# Mutating a minibinder against a peptidase A2 domain

The target is a peptidase A2 domain-containing protein from the Terrabacteria group.

Target sequence: MGTFRQHIEVGSSEAGPFAPVEALVDTGATYTLLPRAVVAPLGVRPREREEFILAGGRMVEREIAIVVVRLDGRTRPTVCVIDDVAPNALLGTVTLEGFGLAVDPVNRRLIPAPKYLA

Starting binder, the first template: SLSSKELVELLIEAFSELGEEFSVAKSAISALFIASQNGREIDEEPREDAKLFFRAQMKDLPKEKQEELMKLIDEFFDQLKAEAAQ

The two are predicted to dock like this:
């Protein structure tokens, strides 16, 4: 599956301030992942610790938080995983679904997705 | 000495010249500057956490380049602190 970079902005509240982030869009990632060095200065506070399974089955514990994302002309909160040394920010499927977006893998871009209430 | 604004611009340019794999380092530098411009202080523990992050991002660069960039990053932190105290 090909990945591509997407410009987003991230903050701790809808009032900002916001910082620019180039995130890899990765449909293999459930959660958006952001380095602590990006989000902590903005005032993002960890809410919980959770266990996650890495490729290969190894278990790790990571903090989770709520961040505010600007994307596609909209500003919405999302769950993110905080990592200390991640080489990339990832834009995960929970966030994309929260924005009503899907991946177009041919043109390597985000496109509108159907939204179903019931 | 250079201002925090001049230092953030130098660091952004330096990471940009190194390649796309340093985009997250640029995001972190930008976040630190933006937070400071909005009245947030960067305490010592977050500073040390950020320095670990930057070292991890630069681990494959020549050692001379790593030390050059870490020196600029330290100057950036020093200047953020000095300007917050004004």
């Amino acid at each position: 599956m090909g990945t591509f970079r997407q410009h987003i902005e991230v903050g701790s509240s809808e009032a900002g301030p916001f910082a620019p982030v180039e995130a890899l869009v990765d449909t293999g990632a459930t959660y958006t992942l952001l380095p602590r060095a990006v989000v902590a200065p903005l005032g993002v506070r960890p809410r919980e610790r959770e266990e996650f399974i890495l490729a290969g089955g190894r278990m790790v514990e990571r903090e989770i938080a709520i961040v505010v994302v600007r994307l596609d002309g909209r500003t919405r909160p999302t769950v993110c995983v905080i990592d200390d040394v991640a080489p990339n920010a990832l834009l995960g499927t929970v966030t994309l679904e929260g924005f009503g977006l899907a991946v177009d893998p041919v043109n390597r871009r985000l496109i509108p997705a159907p939204k179903y209430l019931a | 000495s250079l201002s925090s604004k001049e230092l953030v611009e130098l660091l952004i340019e330096a990471f940009s010249e190194l390649g796309e794999e340093f985009s997250v380092a640029k995001s972190a530098i930008s976040a630190l500057f933006i937070a400071s411009q909005n009245g947030r202080e960067i305490d010592e523990e977050p500073r040390e956490d950020a320095k670990l992050f930057f070292r991890a991002q630069m681990k494959d660069l020549p050692k001379e380049k790593q030390e050059e960039l870490m020196k600029l990053i330290d100057e950036f932190f020093d200047q953020l602190k000095a300007e917050a105290a004004q």

All structures and mutation effects described here come from computer predictions, not measurements.

1. Suppose S to F at position 30 were introduced into the binder. What would happen to its binding? It would likely improve, by prediction. Both side chains, on the binder's second helix, lie against the target's P20, but phenylalanine probably covers more of that nonpolar ring than a small, polar serine can. This mutant becomes the template.

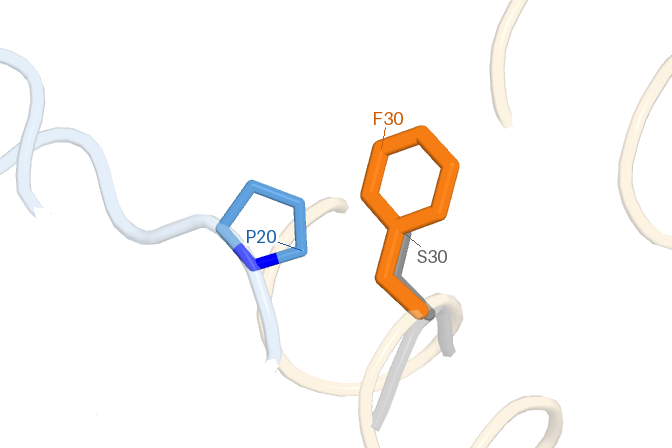
S to F at binder position 30 beside the target's P20, with the old side chain gray, the new one orange and target residues blue. Dashes in these pictures mark polar contacts in a single prediction; the description keeps to bonds found in a majority of the models.

2. Does F to K at position 53 make this a weaker binder? Yes, it is predicted to be much weaker. F53, on the third helix, rests against the target's P35 and A37, whereas lysine only grazes A37 and D84. Several neighboring contacts go too, including the hydrogen bond from binder S27 to the target's P20 backbone. A charged group seems ill suited to this nonpolar patch, and F53 stays.

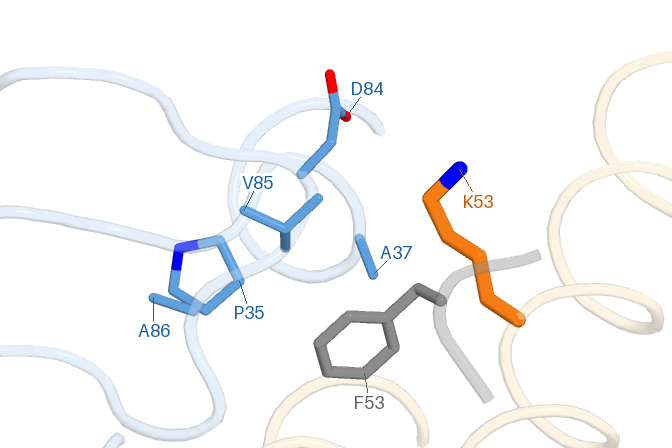
F to K at binder position 53, with target P35, A37 and D84.

3. Consider R to Y at position 40. Does it raise, lower or preserve binding? It lowers predicted binding. In the template, this loop arginine touches the target's L42, and tyrosine reaches P41 and G43 as well. The broader contact does not explain the loss. The template keeps R40.

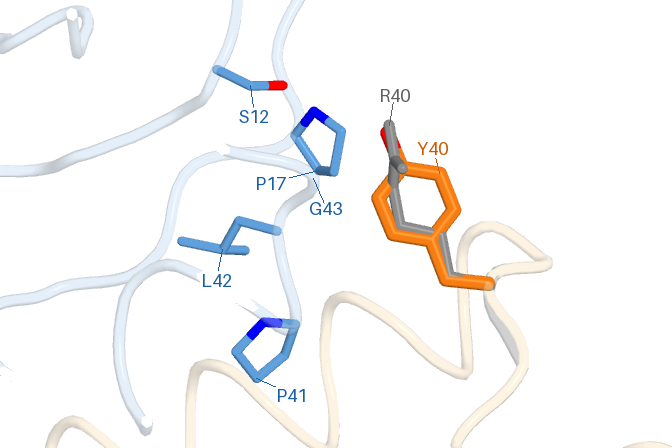
R to Y at binder position 40, with target P41, L42 and G43.

4. If the binder carried I to L at position 34, would binding get stronger? No, it is expected to weaken instead. I34, on the second helix, meets the target's P17, F18 and A19. Leucine misses F18, and binder R40 loses touch with the target's L42. Since the two side chains are equally large and similarly hydrophobic, their different branching is the likely cause. I34 is retained.

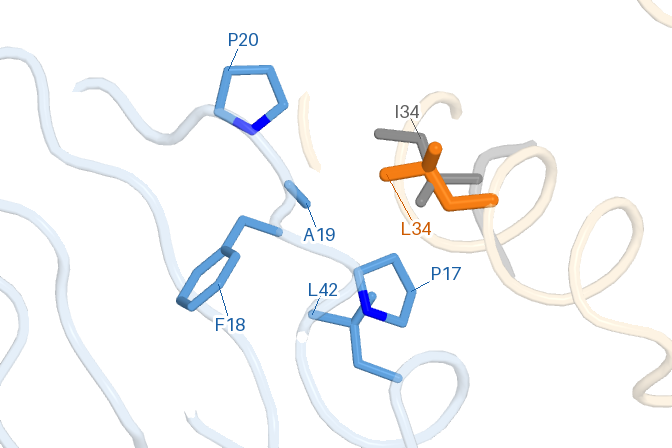
I to L at binder position 34, with target P17, F18 and A19.

5. How does S to A at position 23 look for binding? Unremarkable, with predicted binding about unchanged. Serine, on the second helix, hydrogen-bonds to the target's R5 and touches E22, while alanine scarcely reaches either. The bond from binder S27 to the target's P20 also disappears, so these polar links appear dispensable here. The mutation is not adopted.

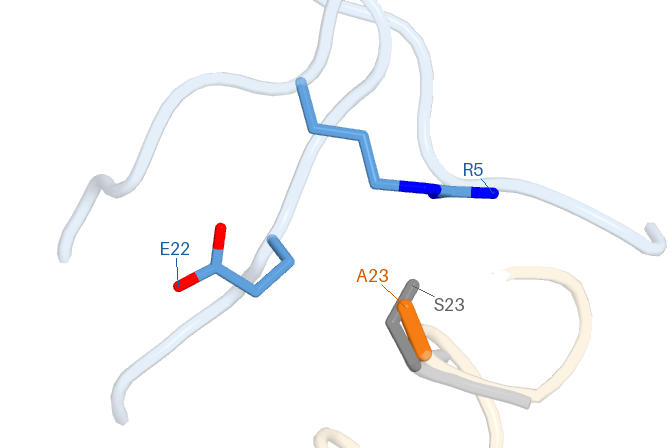
S to A at binder position 23, with target R5 and E22.

6. Suppose the binder had R to I at position 40. What would follow? Probably little change in modelled binding. Isoleucine trades the target's L42 for P17, and binder I42 comes against the target's P41. Arginine's charge thus seems unnecessary, which makes it a poor explanation for the tyrosine result. The template is unchanged.

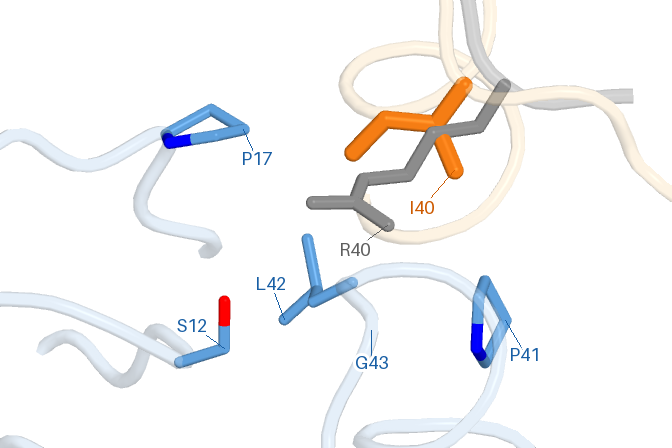
R to I at binder position 40, with target P17, P41 and L42.

7. Would F to Y at position 53 weaken binding? Yes, the prediction is a weaker binder. Tyrosine keeps the target's P35 and A37 and adds V85, but binder Q57 loses its hydrogen bond to the target's A86 backbone. The extra hydroxyl may be awkward to accommodate in these nonpolar surroundings. F53 remains.

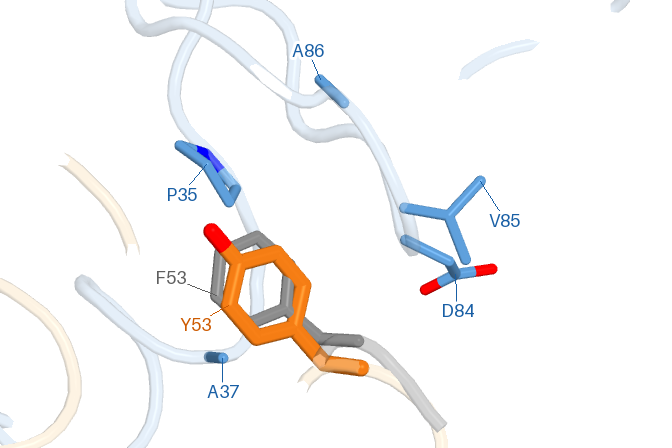
F to Y at binder position 53, with target P35, A37, V85 and A86.

8. Take P to I at position 46. Does binding rise, fall or hold? It is predicted to rise. Proline, in the third helix, has no consistent contact with the target, while isoleucine settles against the target's P41. That added hydrophobic contact plausibly outweighs the loss of binder V24's contact with target P87 and binder Q57's bond to target V85. This mutant is the new template, carrying F30 and I46.

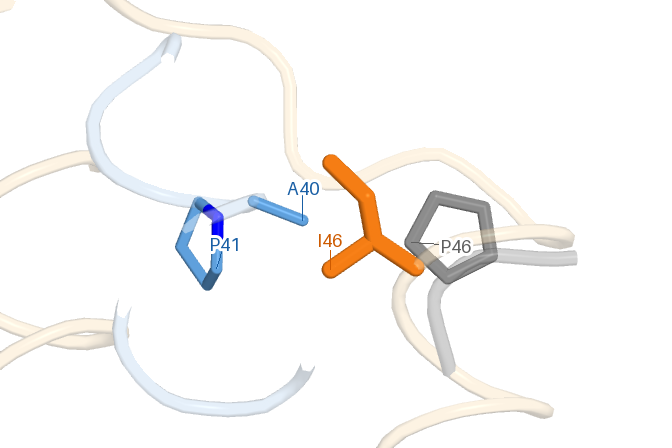
P to I at binder position 46, with target A40 and P41.

9. With S to D at position 23, would the binder hold more tightly? No, computed binding stays about the same. Aspartate replaces the hydrogen bond to the target's R5 with a salt bridge and also touches E22, whose like charge might offset any gain. Together with the alanine mutant, this suggests that position 23 matters little. S23 stays.

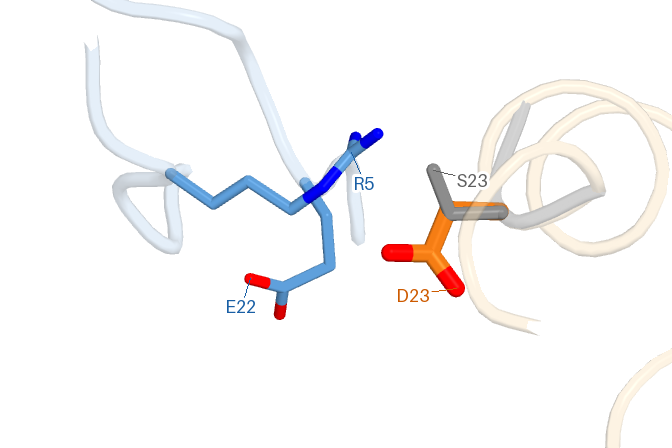
S to D at binder position 23, with target R5 and E22.

10. How does A to R at position 35 fare? Poorly, as predicted binding deteriorates. Alanine, on the second helix, sits against the target's P41 and L42. Arginine keeps P41 and hydrogen-bonds to its backbone, but gives up L42. Binder I34 and R40 also lose the target's F18 and L42, respectively, suggesting that the long side chain disturbs a close fit. A35 is kept.

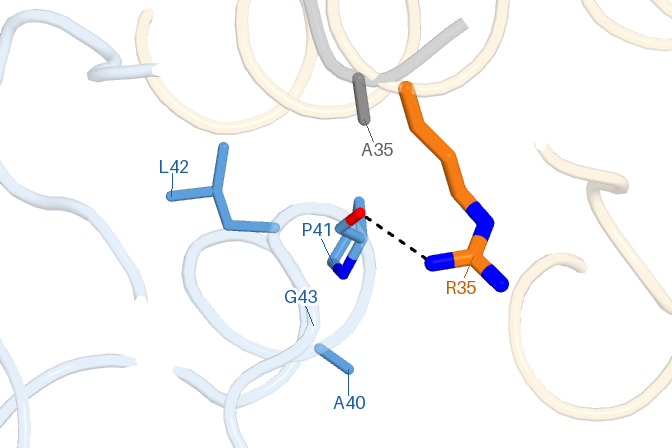
A to R at binder position 35, with target P41 and L42.

11. What would happen if N to G at position 38 were introduced? Predicted binding would hardly change. Asparagine, on the second helix, touches the target's P17, and glycine makes no lasting contact. Elsewhere, binder V24 and Q57 regain the target's P87 and V85, so the lost contact is either minor or compensated. The template keeps N38.

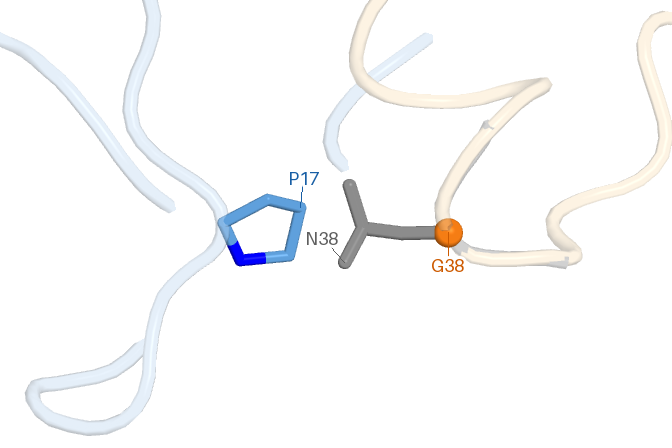
N to G at binder position 38, with target P17.

12. Is the binder weaker with F to M at position 53? Not weaker, just about equivalent in the prediction. F53 now touches the target's P35, A37 and V85, while methionine keeps only A37. Binder Q57 shifts its backbone hydrogen bond from target A86 to P87. Set beside lysine and tyrosine, this suggests that nonpolar character counts for more than an aromatic ring. The template retains F53.

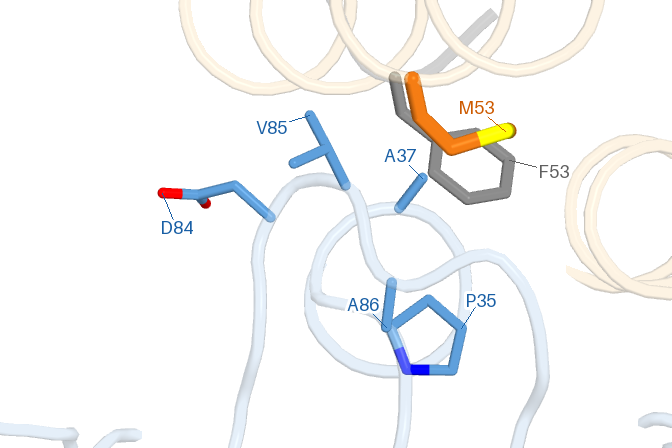
F to M at binder position 53, with target P35, A37 and V85.

13. Consider Q to W at position 57. Which way does binding move? Sharply down, by prediction. Glutamine, on the third helix, hydrogen-bonds to the target's A86 backbone, whereas tryptophan leans on P35. Binder S27, I46 and D49 also lose their links to the target's P20, P41 and R36, respectively. Such scattered losses suggest that the bulky ring unsettles the wider interface. Q57 stays.

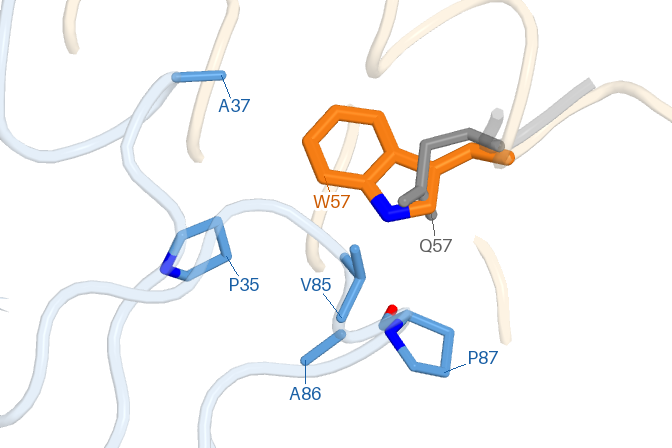
Q to W at binder position 57, with target P35 and A86.

14. Would F to L at position 30 strengthen binding? No, it is expected to stay about the same. Leucine lies against the target's P20 just as phenylalanine does, although binder E20 loses its salt bridge to the target's R5. The earlier gain over serine therefore probably reflects hydrophobic bulk more than aromaticity. F30 is retained.

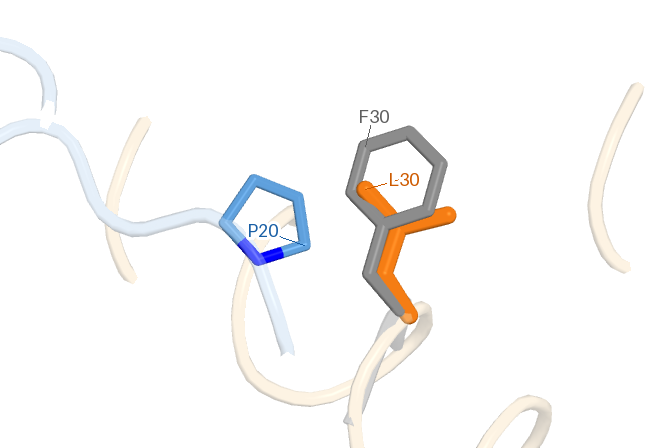
F to L at binder position 30, with target P20.

15. What is the outlook for A to L at position 28? Very poor, with a large drop in predicted binding. Alanine, on the second helix, faces the target's A37, and leucine reaches V38 too. However, binder V24, D49 and L52 lose the target's P35, R36 and V85, respectively. The larger side chain may wedge the surfaces apart. A28 remains.

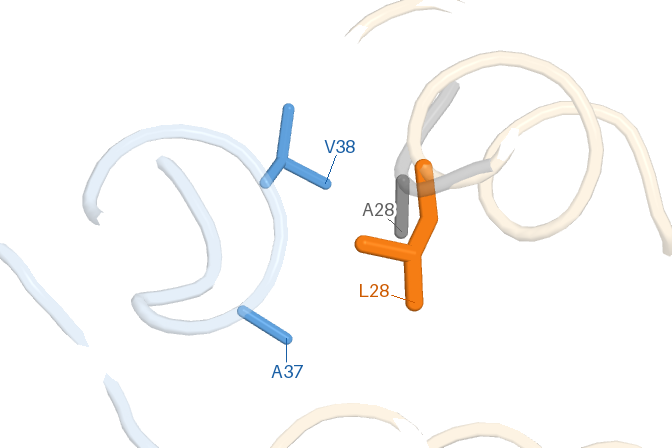
A to L at binder position 28, with target A37 and V38.

16. Suppose the binder received A to N at position 35. What would its binding do? It is predicted to weaken greatly. Asparagine keeps the target's P41 but loses L42, and binder I34 and R40 lose the same contacts as with arginine. Both replacements are larger and more polar than alanine, so either property could be responsible, and the contacts do not explain why asparagine fares worse. A35 stays.

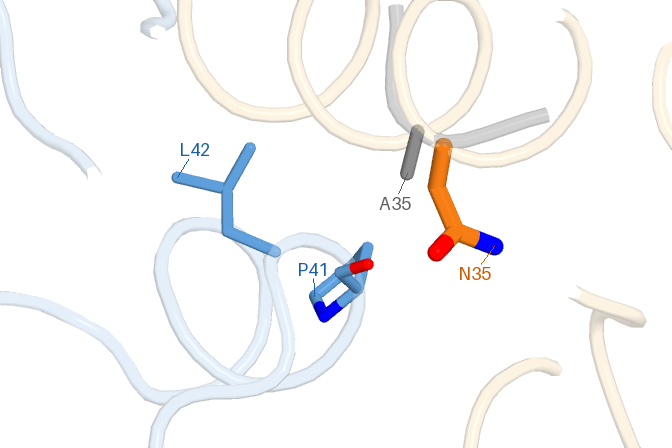
A to N at binder position 35, with target P41 and L42.

The best design carries S to F at position 30 and P to I at position 46. It has a confidently modelled interface and is predicted to bind far better than the starting binder.

Final sequence: SLSSKELVELLIEAFSELGEEFSVAKSAIFALFIASQNGREIDEEIREDAKLFFRAQMKDLPKEKQEELMKLIDEFFDQLKAEAAQ

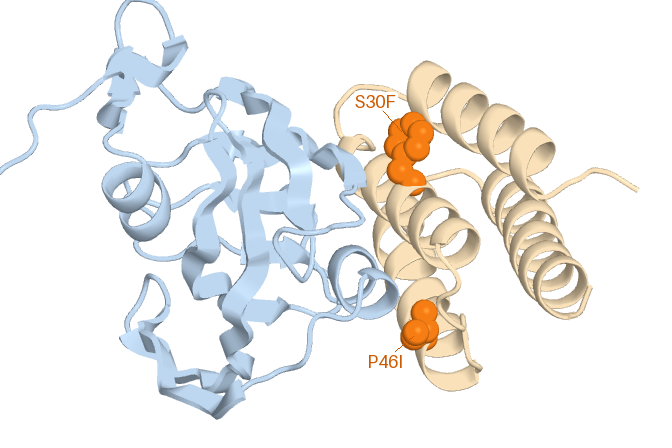
The final complex, with the target pale blue, the binder pale orange and the side chains that differ from the start as orange spheres.

For this target, the predictions favor closely fitted, mostly nonpolar contacts from the binder's second and third helices. They prefer a sizeable hydrophobic residue, F or L, at position 30 over the target's P20, and isoleucine at 46 against the target's P41. Position 53 suits F or M near the target's A37, but not lysine or tyrosine. Isoleucine is preferred to leucine at 34, beside the target's P17 to A19.

The predictions also favor keeping alanine at binder positions 28 and 35, which face the target's helix from A37 to L42, and glutamine at 57, by the target's backbone around A86. Larger replacements at these sites are best avoided, even when they add a contact. Binder positions 23 and 38 tolerate the changes tried, and 40 accepts isoleucine but not tyrosine.